# Mutating a nanobody against a tRNA methyltransferase

The target is tRNA (adenine(22)-N(1))-methyltransferase from Oscillospiraceae: MKLDKRLLVCAEMTEGSFVCDIGTDHGYLPAYLLRSEKCTKAIAADIGEKPLAAAKATFENEGIEGGQLILSDGLKNIPLDGVTDIVIAGMGGELISKIIDADERSRTCGANFILQPMTRASVLRRYLADNGFEVTEERAVWDGEFAYSVMKCRYTGVTYEISDVREQTGLTDASYEDGRKYIEKQLERMKKAADGMRNSRPAEAEKIDMTMEKIRKEKGI

The starting binder is a 122-residue nanobody: QVQLVESGGGVVQAGGSLRLSCAASGSISRLSLLAWYRQAPGNVRRLVAAIFAGSGRTNYEDSVRGRFTISRDNAENTVSLQMNSLKPEDTAIYYCNVEPLIYIPGEEYQSWGQGTQVTVSS

The predicted pose of the binder on its target:
């Protein structure tokens, strides 16, 4: 079984033997982890019954052992005892932040969070900084059309400030091809936004221009 | 409802051996996975070894692979952990864990024993 490139990075970032995949969709990630023995147990969770039925079919077709299917709105119905890694991927950054924020166990369970926002990664980075979640690794993924970021973080209880550069590009860098592509895509989006508002909101456009220049300087683009 | 009773913990010198046992009783429906976890002071509970009820396949944490052996006696509903070549870093509370094949709403997703202390002195 082959995973999409972004999900493969999520899999590579898991550290422990018991992985919880929130919003599992077809269950491809937990099936991959279990089949490859990167983990021993996995929870495939989704808010929708149709995604869980698809995940069940995946597990059955692949002969997967150690997987459990749970209907859950985020973490609400998930038993977290023994869970080492929580993957939240394929969702917008605001929703990921909301899922983490809604459950106090996110601060006590001791698990790594592996987060892959589809949109609004800056909102997620701000949330993590403001709420004491330390990002220990961030990796860019370019799939040929879209650029994504995958973040591994853990609760420390220590809040911190992040720069405008970090808010927009995180801890990605240009030392590898996907990192360069990701940063270039962020600059493209920022330029388009600034150009679109230059007449109506020139001060905001100028702020974006300044941040783009900081990004180029710090990331070596 | 499944009740789990661990035994076999104790104090042992480095290089020694212990055998942990876990007896399962109560409403024993079909199980999917039986496992041993451990929790060292200041750390979260982590999987040590697992045995899948269907296939009999085993899986081990890297640090214990080759030293620990998990086994199951279906007739006695017991799962055991033979621990050889023990090291001070193996010191922890060891917990038995089982998972049902079919989750029934309103029941616990998994069952835990009370834990048994293993202490390895150098």
């Amino acid at each position: 079984m082959k995973l999409d490139k972004r999900l493969l990075v999520c899999a590579e970032m898991t550290e422990g033997s018991f992985v919880c995949d929130i919003g599992t969709d077809h269950g491809y990630l937990p099936a991959y982890l279990l089949r490859s023995e990167k983990c021993t147990k996995a929870i495939a969770a989704d808010i929708g019954e149709k995604p869980l039925a698809a995940a069940k079919a995946t597990f059955e077709n692949e002969g997967i052992e150690g997987g459990q299917l749970i209907l859950s709105d985020g973490l609400k119905n998930i038993p977290l005892d023994g869970v080492t890694d929580i993957v939240i991927a394929g969702m917008g950054g605001e929703l990921i932040s909301k899922i983490i924020d809604a459950d106090e166990r996110s601060r006590t369970c001791g698990a790594n969070f592996i987060l892959q926002p589809m949109t609004r990664a800056s909102v997620l980075r701000r949330y993590l900084a403001d709420n004491g979640f330390e990002v220990t690794e961030e990796r860019a993924v370019w799939d040929g059309e879209f650029a994504y970021s995958v973040m591994k973080c853990r609760y420390t209880g220590v809040t911190y400030e992040i720069s405008d550069v970090r808010e927009q590009t995180g801890l990605t860098d240009a030392s590898y091809e996907d990192g360069r592509k990701y940063i270039e895509k962020q600059l493209e989006r920022m330029k388009k936004a600034a150009d679109g508002m230059r007449n109506s909101r020139p001060a905001e456009a100028e702020k974006i221009d300044m941040t783009m220049e900081k990004i180029r300087k710090e990331k070596g683009i | 409802q499944v009740q789990l009773v661990e035994s076999g913990g104790g104090v042992v010198q480095a290089g020694g051996s212990l055998r942990l046992s876990c007896a399962a009783s109560g409403s024993i429906s079909r199980l999917s996975l039986l496992a041993w976890y451990r929790q060292a002071p200041g750390n979260v509970r982590r999987l040590v070894a697992a045995i899948f009820a269907g296939s009999g396949r085993t899986n081990y944490e890297d640090s214990v692979r080759g030293r620990f052996t998990i086994s199951r006696d279906n007739a006695e509903n017991t799962v055991s952990l033979q621990m050889n070549s023990l090291k001070p870093e193996d010191t922890a509370i060891y917990y038995c864990n089982v998972e049902p094949l079919i989750y029934i709403p309103g029941e616990e997703y998994q069952s835990w024993g009370q834990g048994t202390q293993v202490t390895v002195s150098s």

The site spans strands, loops and helices of the target. At the start, the target's strand residue K41 is surrounded by the binder's L33, Y37, N97, E99 and Q110. The binder's CDR2 loop faces the acidic target loop residues E37 and E65, while CDR3 meets the target strand carrying Q68 and I70. Numbering is sequential along each chain and follows no antibody scheme.

All structures and binding changes here are computed, not measured. Each trial mutates the baseline, meaning the best design so far.

1. Is I104->V/Q110->E an improvement or a regression in binding? Prediction: a large regression. In the baseline, CDR3 residue I104 has no stable target contact, while Q110 hydrogen bonds to the target's K41 and the backbone of D81. The variant cannot be placed reliably on the target, so its contacts offer no explanation, and neither mutation can be blamed alone. The starting design stays.

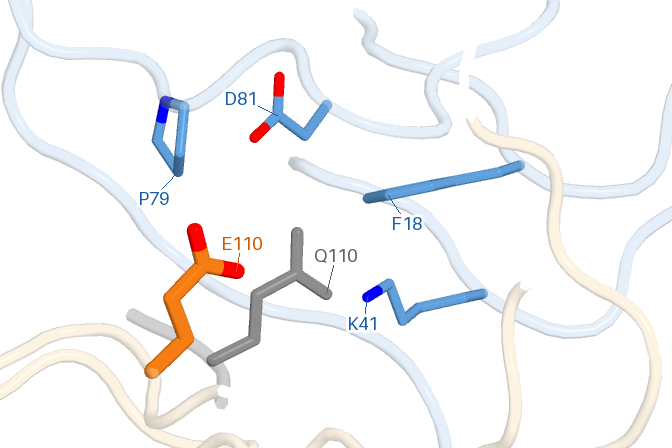
Q110->E is shown with the old side chain in gray, the new one in orange, and target residues F18, K41, P79 and D81 in blue. Throughout, dashed lines are the polar contacts of just the one model drawn; the text follows the consensus of the predictions, so the two can differ.

2. Does binding go down after Y103->L/Y109->V? Prediction: yes, it goes down. In CDR3, Y103 only grazes the target's Q68, but Y109 rests against its I43, Q68, I70 and P79. A small valine may be unable to cover that surface, though the variant has no trustworthy pose and both tyrosines change together. Both are retained.

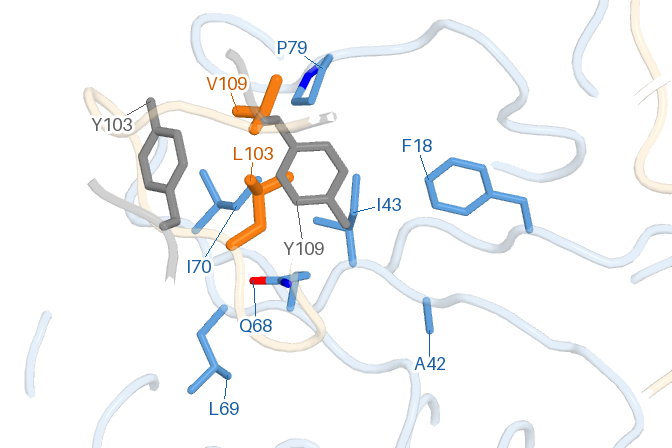
Y103->L/Y109->V is overlaid on the baseline pose, near target residues including I43, Q68, I70 and P79.

3. Does L101->G strengthen binding? Prediction: yes, it does. The CDR3 leucine only brushes the target's Q68, and glycine makes no lasting contact. Elsewhere, a backbone hydrogen bond to Q68 passes from the binder's P100 to its Y109, which leaves the target's I43. Binder R46 gains a hydrogen bond to the backbone of target G110 as binder V44 loses contact there. Glycine's flexibility may let the loop settle differently, and it joins the baseline.

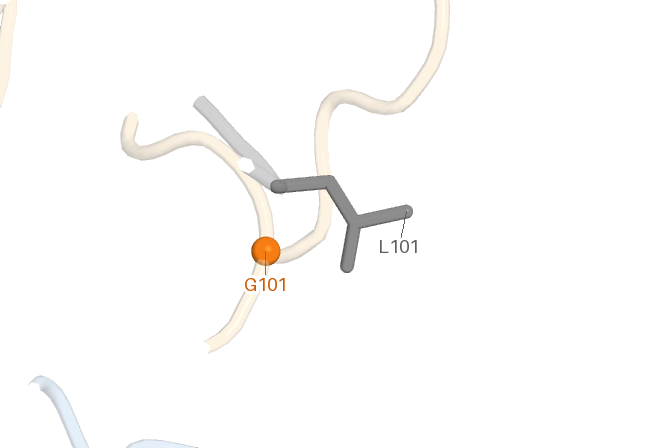
L101->G is shown with no target residue near enough to draw.

4. Is E99->S/I104->V a step forward or back for binding? Prediction: a step forward. CDR3 position 99 trades packing and a salt bridge with the target's K41 for a serine hydrogen bond to it. The binder's Y37 and N97 lose their hydrogen bonds to that lysine, and position 104 still has no stable partner. These contacts do not explain the gain, but both mutations carry forward.

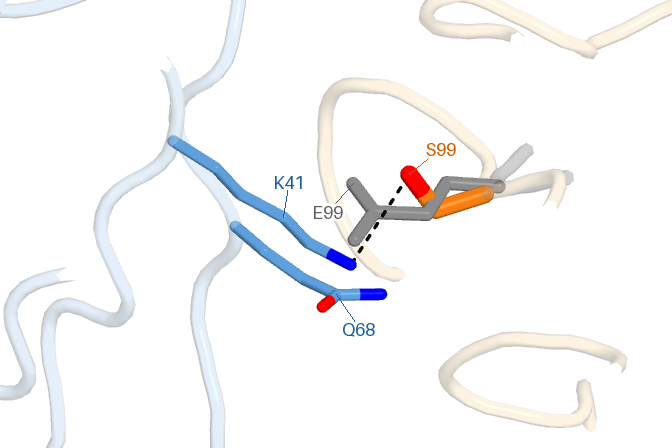
E99->S is shown beside target residues K41 and Q68.

5. Does binding drop with L33->Y? Prediction: yes, it drops. This CDR1 position lies against the target's K41 as either leucine or tyrosine, but the binder's N59 loses its hydrogen bond to target T40. The larger ring may disturb the fit nearby while adding little. L33 stays.

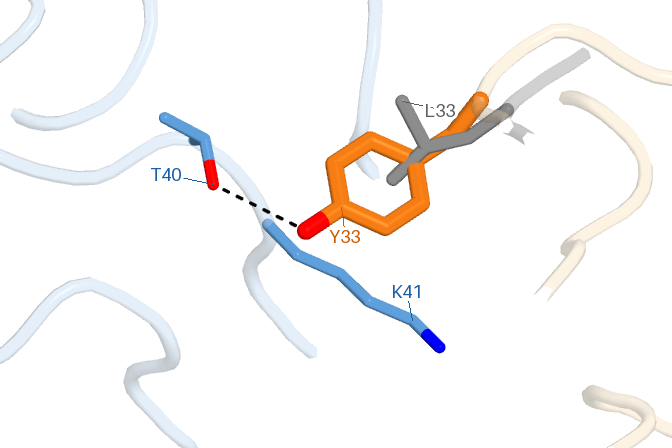
L33->Y is shown beside target residues T40 and K41.

6. Does P100->Y/Q110->E make binding stronger? Prediction: yes, it gets stronger. CDR3 position 100 only skims the target's Q68, before and after. At binder position 110, a hydrogen bond to target K41 becomes a salt bridge, with added packing against target P79. Charge pairing is a plausible contributor, but the same mutation is part of the large loss in trial 1, so its surroundings probably matter. Both mutations enter the baseline.

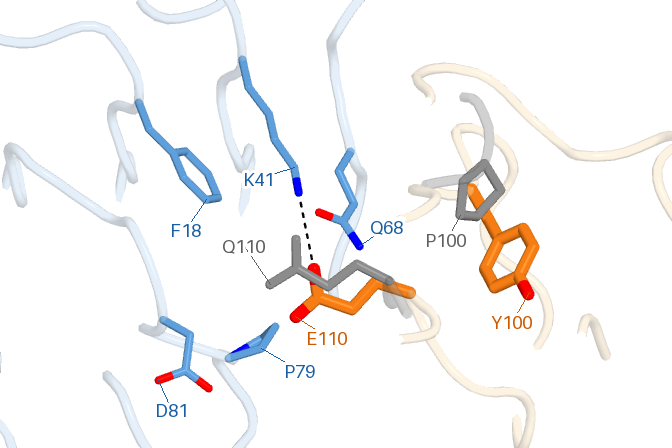
P100->Y/Q110->E is shown with target residues F18, K41, Q68, P79 and D81.

7. For binding, is F52->L/E110->D an improvement or a regression? Prediction: a large regression. In CDR2, F52 covers the target's E65 and G66, whereas leucine reaches only E65. In CDR3, aspartate keeps the charge but appears too short for the K41 salt bridge, making only faint contact with target K41 and Q68. The binder also loses R57's salt bridge to target E65 and framework packing on target T40 and T84, although R57 now leans on target E37. Either mutation could be responsible, and neither is kept.

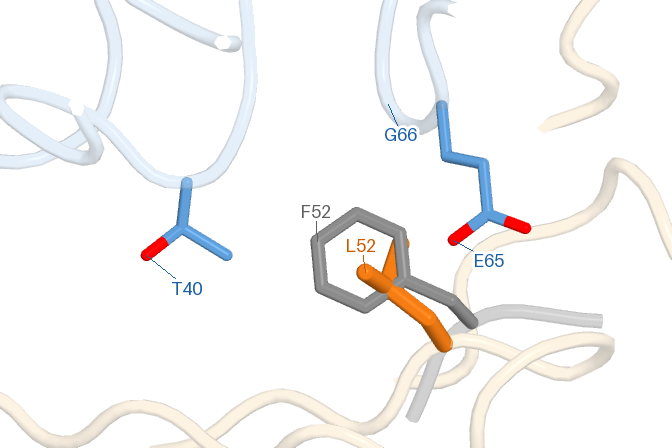
F52->L is shown with target residues T40, E65 and G66.

8. Does binding fall after S99->K/G101->I? Prediction: yes, sharply. In the baseline's CDR3, S99 hydrogen bonds to the target's K41, and G101 lightly touches its G67 and L69. A new lysine could repel K41, and isoleucine could restrict the loop, but with no reliable pose these remain guesses. The baseline is unchanged.

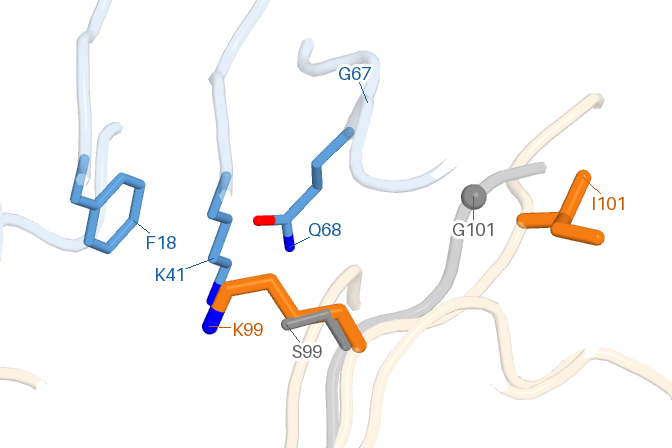
S99->K/G101->I is overlaid on the baseline pose, with target residues F18, K41, G67 and Q68.

9. Does R57->N/Y109->N strengthen binding? Prediction: no, binding gets much weaker. CDR2's R57 forms a salt bridge with the target's E65, while CDR3's Y109 sits against target I70 and makes a backbone hydrogen bond to Q68. Asparagine supplies neither a positive charge nor a broad ring, so either loss may matter. The variant's position on the target is uncertain, and it is dropped.

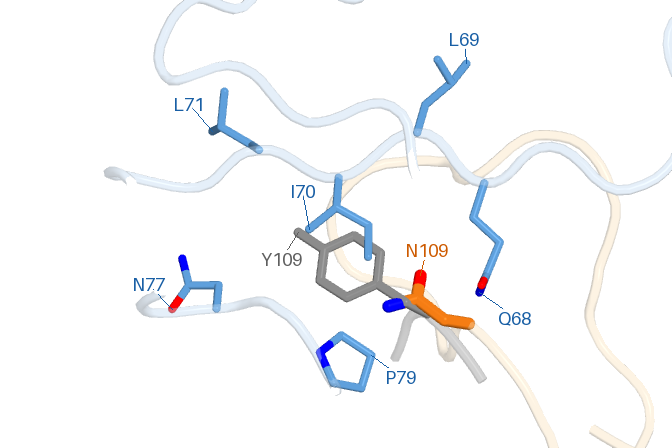
Y109->N is shown with target residues including Q68, I70, N77 and P79.

10. Is Y109->P better or worse for binding than the baseline? Prediction: worse. Proline preserves this CDR3 position's backbone hydrogen bond to target Q68 and its packing on I70, and adds contact with P79, so the local contacts do not explain the loss. The binder's R46 does come close to the target's R154, and repulsion between them may contribute. Y109 stays.

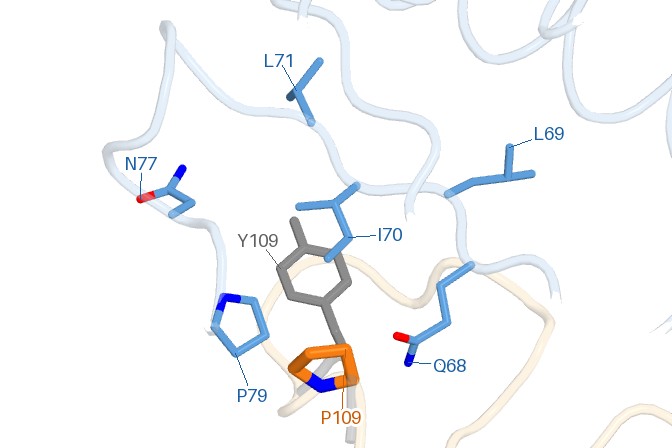
Y109->P is shown with target residues including Q68, I70, L71 and P79.

11. Does binding decrease with L33->F? Prediction: yes, by a wide margin. The CDR1 leucine contacts the target's K41, and phenylalanine contacts both K41 and T40. The added contact does not account for the result, but together with trial 5, it suggests that an aromatic ring fits poorly here. The baseline keeps leucine.

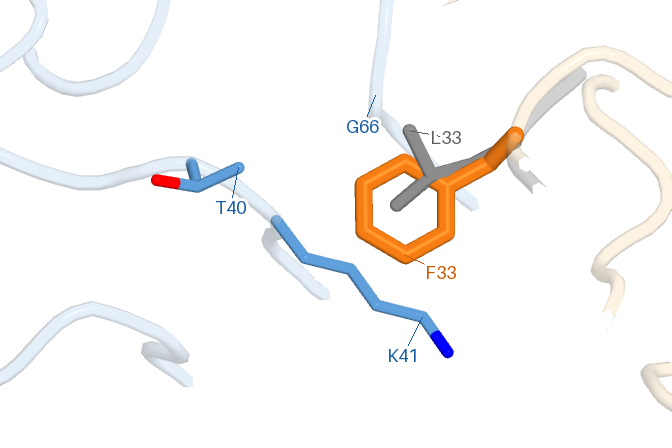
L33->F is shown with target residues T40, K41 and G66.

12. Does F52->Y/G101->Y tighten binding? Prediction: yes, it does. In CDR2, tyrosine keeps the ring against the target's E65 and G66 and adds a hydrogen bond to the backbone of T40, presumably through its hydroxyl. In CDR3, position 101 goes from grazing target G67 and L69 to packing against F59 and L69, with a backbone-to-backbone hydrogen bond to L69. Such pairing suits a strand edge, and the ring suits the nonpolar side chains. Both mutations are kept, though their contributions cannot be separated.

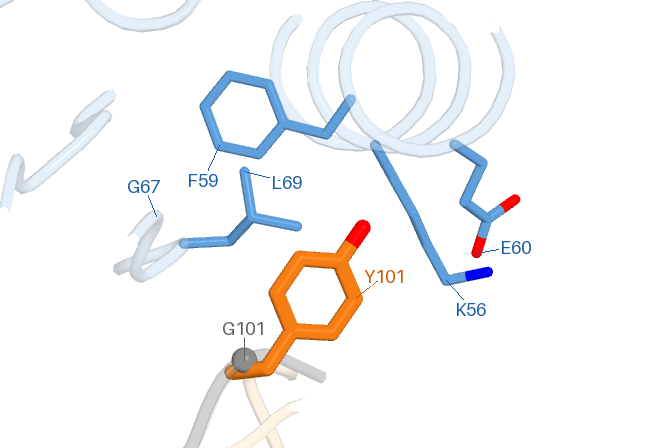
G101->Y is shown with target residues K56, F59, E60, G67 and L69.

13. Is S99->Y/Y100->N a gain or a loss for binding? Prediction: a large loss. CDR3 position 99 exchanges its hydrogen bond to target K41 for packing against F18 and K41, while position 100 still hardly meets target Q68. The binder shifts, gaining contacts with target T40 and Q68 but losing those from its framework Y37 and R46 to the target's G82, V83 and T84. Bulk at 99 may drive the shift, although it is not tested alone. The variant is set aside.

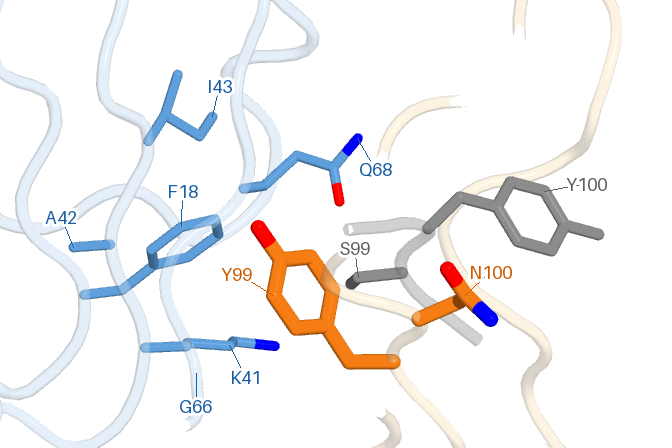
S99->Y/Y100->N is shown with target residues including F18, K41 and Q68.

14. Does binding go down after R57->E? Prediction: yes, steeply. In the baseline, this CDR2 arginine forms salt bridges with the target's E37 and E65. Glutamate would put a negative charge beside those acids, so repulsion is a likely cause, though there is no dependable pose to confirm it. R57 stays.

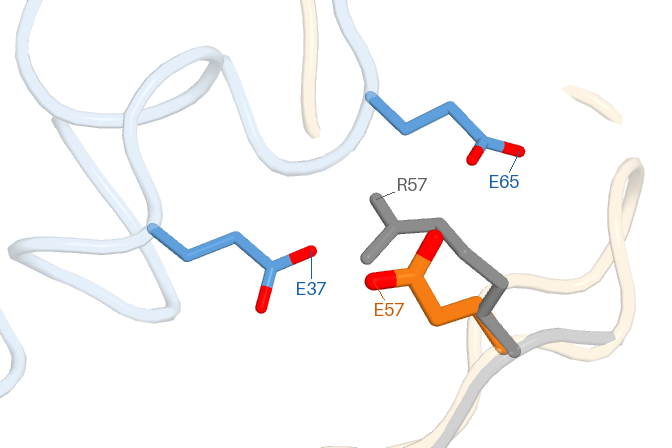
R57->E is overlaid on the baseline pose, beside target residues E37 and E65.

The best design overall comes from trial 12: QVQLVESGGGVVQAGGSLRLSCAASGSISRLSLLAWYRQAPGNVRRLVAAIYAGSGRTNYEDSVRGRFTISRDNAENTVSLQMNSLKPEDTAIYYCNVSYYIYVPGEEYESWGQGTQVTVSS

Relative to the start, it carries F52->Y/E99->S/P100->Y/L101->Y/I104->V/Q110->E. Its predicted binding is far better, and its interface is modelled with confidence.

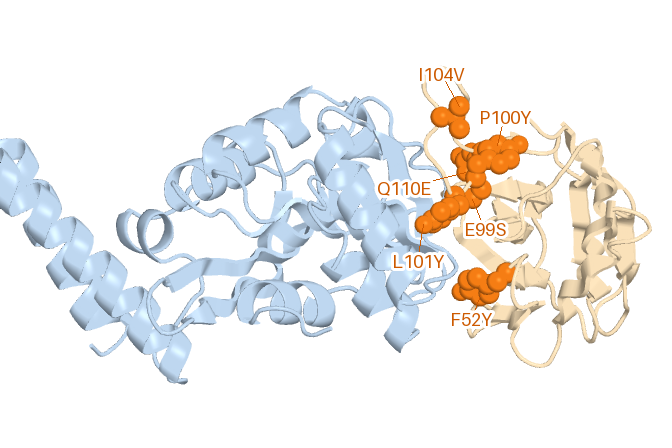
The final complex shows the target in pale blue, the binder in pale orange, and side chains that differ from the start as orange spheres.

So what does this target want? Around its K41, the predictions favor a binder with leucine at 33, a small polar serine at 99 and a glutamate at 110 long enough to form a salt bridge. Near its E37 and E65, they favor a positive arginine at 57 and a tyrosine at 52 that both packs and hydrogen bonds. Along its Q68 to L71 strand, they favor tyrosines at 101 and 109, combining ring packing with backbone hydrogen bonds. The binder's framework residues Y37, R45, R46 and W112 hold the target's D81 to T84 loop, though no trial mutates them.

The predictions argue against aromatic rings at binder position 33, a negative charge at 57 and proline at 109. Less certainly, because the evidence comes from paired mutations, they also disfavor bulky or positive residues at 99 and shorter side chains at 52 and 110.